Side-chain replacements in a nanobody against a Turicibacter sanguinis SpoVT-AbrB domain-containing protein

Target sequence: MERQFDCQGRLTLPAEMRSKLGIKESDNLYIGLSGNVIYISKDKVTDFISRKVDVHGRISIPIEFKRTLSISDESLVHCELETDLIRITRSNVCCAMCGKMSDVITFKDVRICYSCIKEIKLRKF

Starting nanobody (VHH): QLQLVESGGGLVQAGGSMRLSCAASRNFITYDMGWHRQAPGKQRELVAKIAGDETDYADSVKGRFTISRDNTKNTVYLQMNSLKVEDTAVYYCAAEHPHINLEYWGQGTQVTVSS

Predicted complex (target, then binder):
């Protein structure tokens, strides 16, 4: 499922995933980064950061995780349910370099936006 | 939230066989499943692990023990053959996430091998 951050940097967790995991308003969820994946667990995980779910099923993702994955406010993220965890990745419909959705092409199974292509073309090699 | 319950332990004579079962409260397909054991006065040690289709065994049990799983029954098995007195221990089922520090443990089942 594709999701976008709101203007406050919060992400609405899909209602079906919240229902399957028994996630309710004011629950603490545990958020961590491993590789290029943000994991959200209802169970405590060593070295994960705790965040509360709001009344609308939204959760704040730490800014350092968004920076590591190059996720901007305009980026889409892919949410999927892994048995008992929510996995959040950059959407594979987005530019692999900047996360932008608009004007994206596919090259050798990698998605790249036109503005990143322009930047590469302007560099001297 | 993933609960693991071991069964099938008990008393067996040396040279005998025994099959341990580990029932999970939900599917565990994304986890690495394993059996560990702890003998009195010793540290807990890995006995067998199954990750996807790959299995790995402690040197002390290779050729005698077989780990398997049935994803449709949410169950992991340890077939133990040619049992030795030194196999006497509490056997624990464990589920370990391959990418994050998340693991679940059963309460253990006693295996006693008499000579």
């Amino acid at each position: 499922m594709e999701r976008q951050f709101d203007c406050q940097g919060r992400l609405t967790l899909p209602a079906e995933m919240r229902s399957k995991l028994g996630i309710k308003e004011s629950d603490n969820l545990y958020i961590g980064l491993s590789g290029n994946v943000i994991y959200i667990s209802k169970d405590k995980v060593t070295d994960f950061i705790s965040r509360k779910v709001d009344v609308h099923g939204r959760i704040s993702i730490p800014i350092e995780f968004k920076r590591t994955l190059s996720i901007s406010d305009e980026s889409l993220v892919h949410c999927e349910l892994e048995t008992d965890l929510i996995r959040i990745t950059r959407s594979n419909v987005c530019c692999a370099m900047c996360g932008k959705m608009s004007d994206v092409i596919t090259f050798k199974d990698v998605r790249i936006c036109y503005s990143c292509i322009k930047e590469i073309k302007l560099r001297k090699f | 939230q993933l609960q693991l319950v071991e069964s099938g332990g008990g008393l067996v004579q040396a040279g005998g066989s025994m099959r341990l079962s580990c029932a999970a409260s939900r599917n565990f397909i994304t986890y690495d499943m394993g059996w560990h054991r702890q003998a009195p006065g010793k540290q807990r040690e890995l006995v067998a692990k199954i990750a996807g289709d790959e299995t790995d065994y402690a040197d002390s049990v290779k050729g005698r023990f077989t780990i398997s799983r049935d994803n449709t029954k949410n169950t992991v098995y340890l077939q133990m053959n040619s049992l030795k007195v030194e196999d006497t221990a509490v056997y624990y089922c464990a589920a370990e996430h391959p990418h994050i520090n998340l693991e679940y443990w059963g309460q253990g089942t006693q295996v006693t091998v008499s000579s």

The site on this SpoVT-AbrB domain-containing protein combined a hydrophobic patch (Tyr39, Val45, Phe48 and Leu85) with an acidic stretch (Glu82, Thr83 and Asp84). In the starting model, the nanobody's CDR3 covered the patch, its CDR1 lay against the acidic stretch, and its Gln1 and Tyr104 met target Asp43. Numbering is sequential along each chain and follows no antibody scheme. All structures and binding effects described here were predicted, not measured.

Round 1. H99A, in CDR3, left the modelled interface about as good as before. Like the histidine, Ala99 lay against target Tyr39 and hydrogen-bonded to target Ser34 through its backbone. A main-chain bond needs no particular side chain, which probably made the imidazole dispensable. His99 was retained.

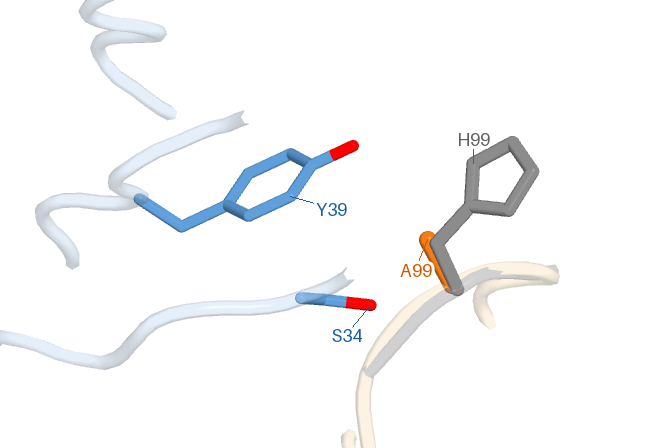
H99A beside target Ser34 and Tyr39, with the old side chain in gray, the new one in orange and target residues in blue. Here and below, any dashes link polar atoms that lie close in one sampled model; a bond that most other predictions lack is treated as absent in the text.

Round 2. R26H, in CDR1, performed on a par with the starting design in silico. Arg26 had rested on target Asp84 and formed a salt bridge with it, whereas His26 only grazed Thr83 and Asp84. The charge pair apparently contributed little overall, and the replacement was not adopted.

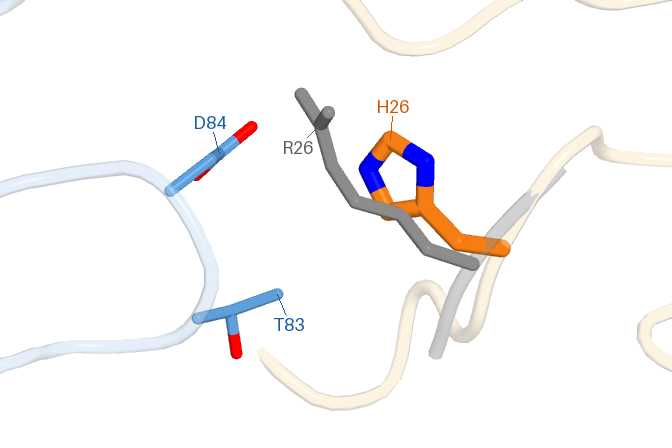
R26H with target Thr83 and Asp84.

Round 3. With Y31H, also in CDR1, the modelled interface deteriorated. Tyr31 had packed against target Asp84 and hydrogen-bonded to it, while the shorter histidine settled on Thr83 instead. Neighbouring CDR1 residues found new hydrogen bonds to target Glu82 and Thr83, but these seemingly could not compensate.

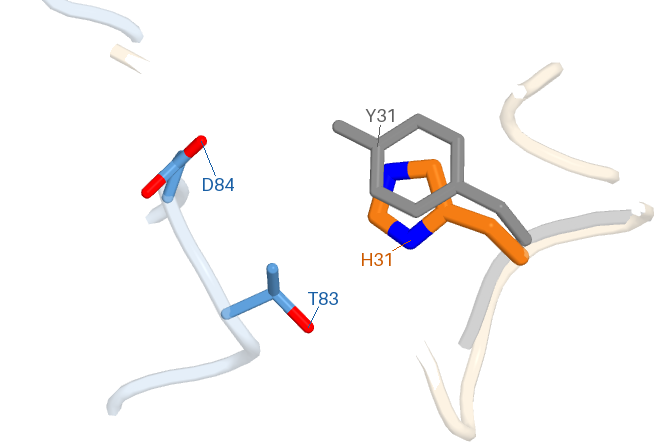
Y31H with target Thr83 and Asp84.

Round 4. N27L made no appreciable difference in silico. Leucine could not reproduce the hydrogen bond from CDR1 Asn27 to target Thr83 and scarcely reached that residue, suggesting that the bond was worth little. The starting nanobody remained the best design so far.

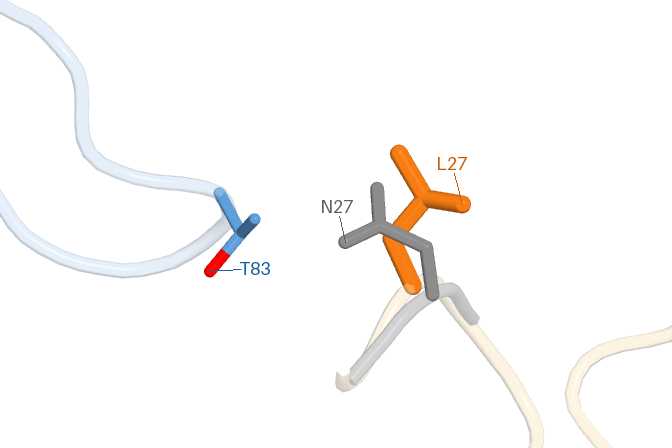
N27L beside target Thr83.

Round 5. R26Y outperformed the starting design in silico. Tyr26 exchanged the salt bridge to target Asp84 for a hydrogen bond and packed against Thr83 as well as Asp84. A rigid ring with a polar tip probably fitted this loop better than a flexible cation did. This became the best design so far.

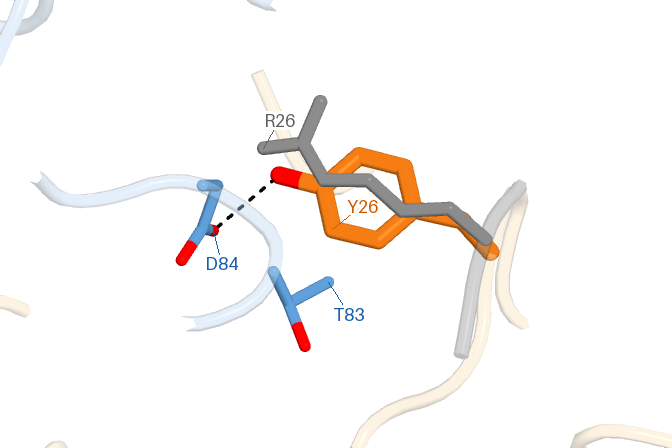
R26Y with target Thr83 and Asp84.

Round 6. H97Y, in CDR3, underperformed the Tyr26 design in silico. Tyrosine preserved the histidine's packing against target Tyr39 and Leu85 and its hydrogen bond to Glu82. However, nanobody His99 lost target Tyr39, and nanobody Ile100 lost Val45 and Leu85, so the larger ring may have pushed its neighbours off the patch.

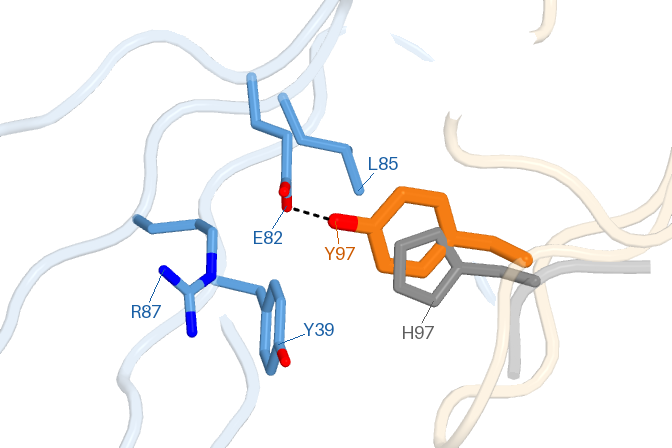
H97Y among target Tyr39, Glu82, Leu85 and Arg87.

Round 7. Y31H was tried again, now alongside Tyr26, and the modelled interface deteriorated sharply. His31 made no lasting contact with the target, and Tyr26 also lost its hold on target Asp84. Nanobody Tyr104 gained a hydrogen bond to that aspartate without rescuing the design. Tyr31 seemed to help position Tyr26.

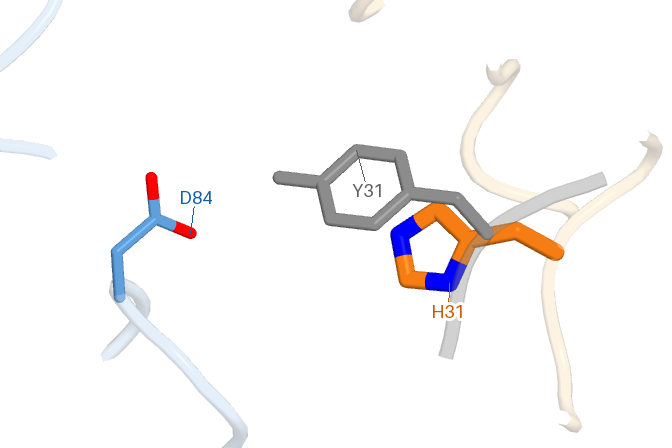
Y31H beside target Asp84.

Round 8. L102V, in CDR3, underperformed the best design so far in silico. Leu102 had spanned target Val45 and Leu85, but valine, one carbon shorter, reached only Val45. Nanobody His99 and Ile100 also came away from Tyr39 and Val45, respectively. Reach appeared to matter here along with hydrophobicity.

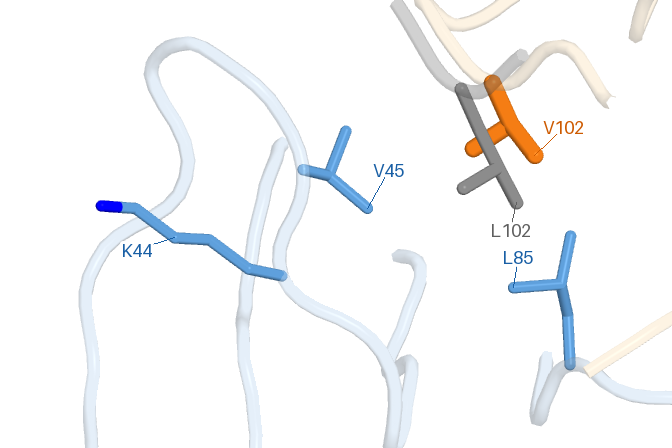
L102V with target Lys44, Val45 and Leu85.

Round 9. Y31A caused a large deterioration of the modelled interface. Alanine removed both the ring and the hydroxyl that had engaged target Asp84, and the nanobody could no longer be placed reliably on the target. This was consistent with Tyr31 acting as an anchor.

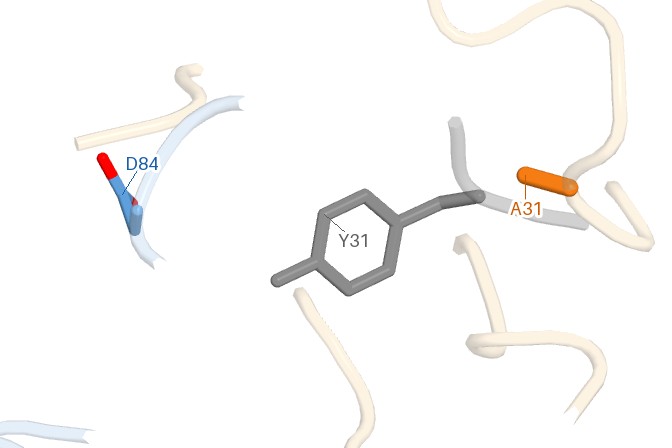
Y31A beside target Asp84.

Round 10. H99M roughly matched the best design so far in silico and was not carried forward. Methionine kept the backbone hydrogen bond to target Ser34 and the contact with Tyr39. Histidine, alanine and methionine thus behaved alike, marking this position as tolerant.

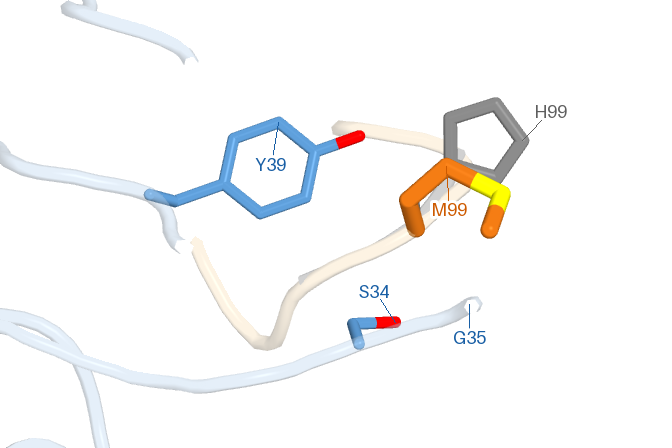
H99M with target Ser34, Gly35 and Tyr39.

Round 11. I100Y, in CDR3, underperformed by a wide margin in silico. Ile100 had nestled among target Tyr39, Val45, Phe48 and Leu85. The variant gave no trustworthy binding geometry, so its contacts could not be read, but tyrosine was plausibly too long or too polar for that hydrophobic spot.

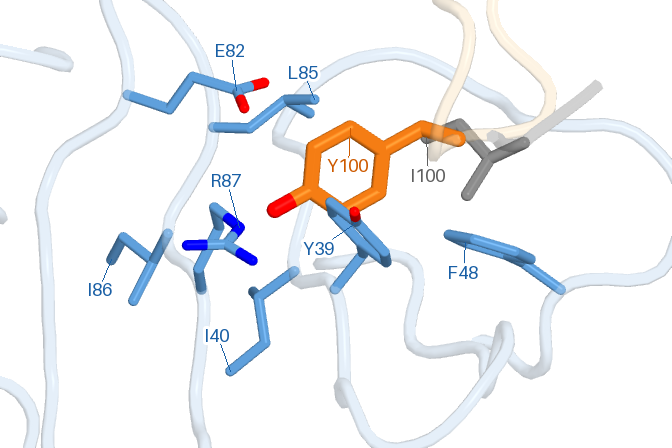
I100Y laid onto the earlier design's pose, with target residues including Tyr39, Phe48, Glu82 and Leu85.

Round 12. With Y26E, the modelled interface deteriorated severely. Glutamate gave up the tyrosine's interactions with target Asp84 and merely brushed Thr83, while nanobody Tyr31 shifted its packing from Asp84 to Thr83. Repulsion from the acidic stretch may have added to the cost of losing the ring.

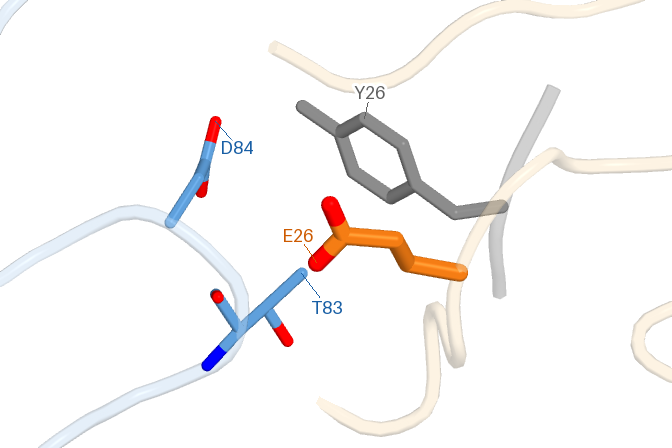
Y26E with target Thr83 and Asp84.

Round 13. T30Y, in CDR1, improved the modelled interface. Tyr30 lay against target Glu82, as threonine had, and nanobody Asn27 gained packing against target Thr83. The broader side chain may have covered Glu82 more fully and seated the loop more closely. The nanobody carrying both Tyr26 and Tyr30 became the best design so far.

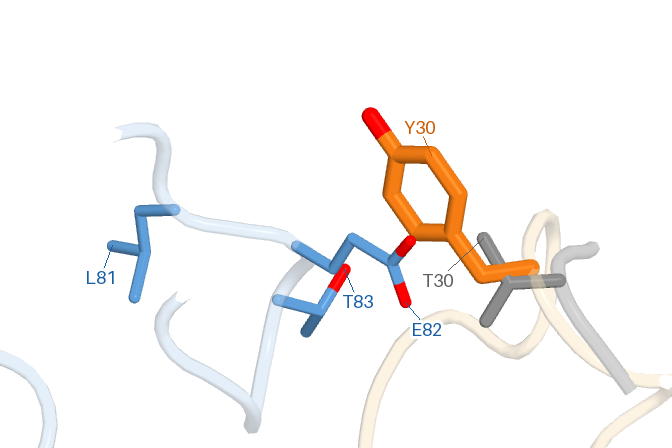
T30Y with target Leu81, Glu82 and Thr83.

Round 14. Y26V greatly underperformed that design in silico. Valine still rested on target Thr83, but it neither packed against Asp84 nor could offer it a side-chain hydrogen bond. Nanobody Asn27 also lost its new packing. Nonpolar contact with Thr83 alone was apparently no substitute for the tyrosine.

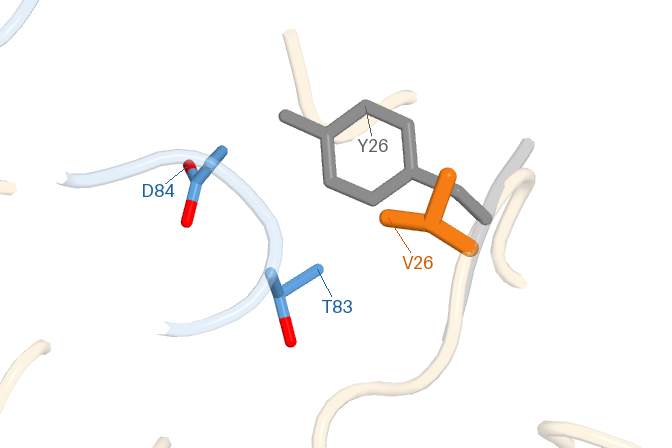
Y26V with target Thr83 and Asp84.

Round 15. After Y26A, the modelled interface deteriorated markedly. Alanine hardly reached target Thr83, and nanobody Asn27 and Tyr31 lost their packing against Thr83 and Asp84. New contacts, including nanobody Asn101 against target Thr46, did not compensate. Since neutral replacements also fared badly, the missing phenol probably explained much of the glutamate result.

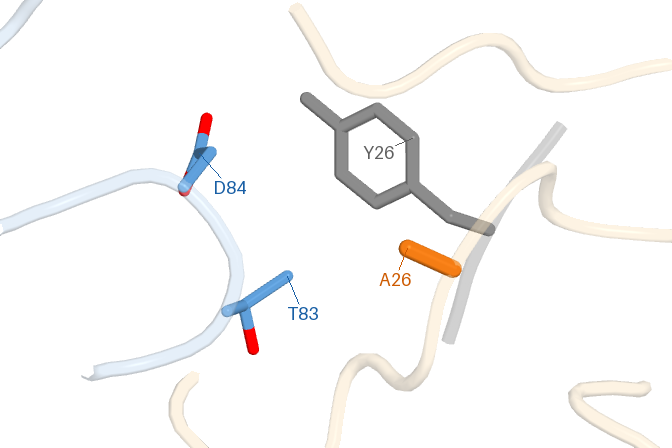
Y26A with target Thr83 and Asp84.

Round 16. Y31W heavily underperformed the best design so far in silico. Tryptophan lay on target Thr83 instead of Asp84, and nanobody Tyr26 and Asn27 lost their hydrogen bonds to that loop. Aromatic character alone seemed insufficient, pointing to the size of tyrosine and the placement of its hydroxyl.

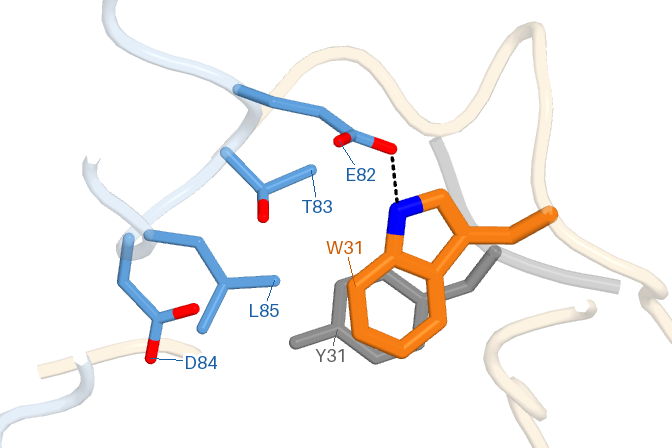
Y31W with target Glu82, Thr83, Asp84 and Leu85.

The best design overall carried R26Y and T30Y. It far outperformed the starting nanobody in silico, although its interface was predicted with only moderate confidence.

Final sequence: QLQLVESGGGLVQAGGSMRLSCAASYNFIYYDMGWHRQAPGKQRELVAKIAGDETDYADSVKGRFTISRDNTKNTVYLQMNSLKVEDTAVYYCAAEHPHINLEYWGQGTQVTVSS

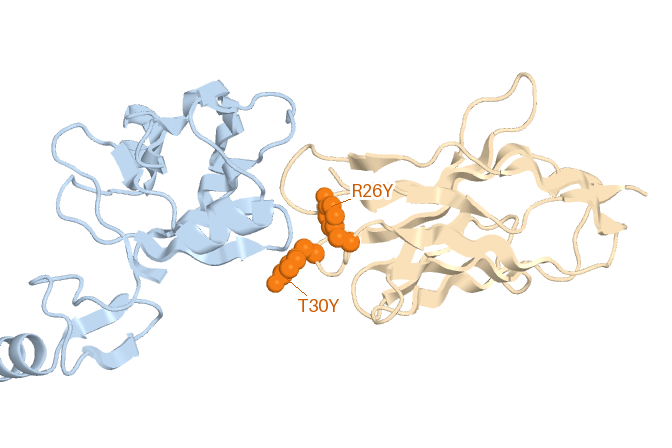
The final complex, with the target in pale blue, the nanobody in pale orange and the side chains changed by R26Y and T30Y as orange spheres.

Against the target's acidic stretch, the predictions favored tyrosines in CDR1, with Tyr26 and Tyr31 both packing against and hydrogen-bonding to target Asp84, and Tyr30 covering Glu82. At position 26, tyrosine did better than the complementary charge of arginine, and small or acidic residues were ones to avoid. At position 31, histidine, alanine and tryptophan all fell short.

Against the hydrophobic patch, the predictions favored the original CDR3 shapes: a compact histidine at 97, an aliphatic isoleucine at 100, and a leucine at 102 long enough to bridge target Val45 and Leu85. They argued against tyrosine at 97 or 100 and against shortening 102. Nanobody positions 27 and 99 tolerated the replacements tried and looked the freest to vary.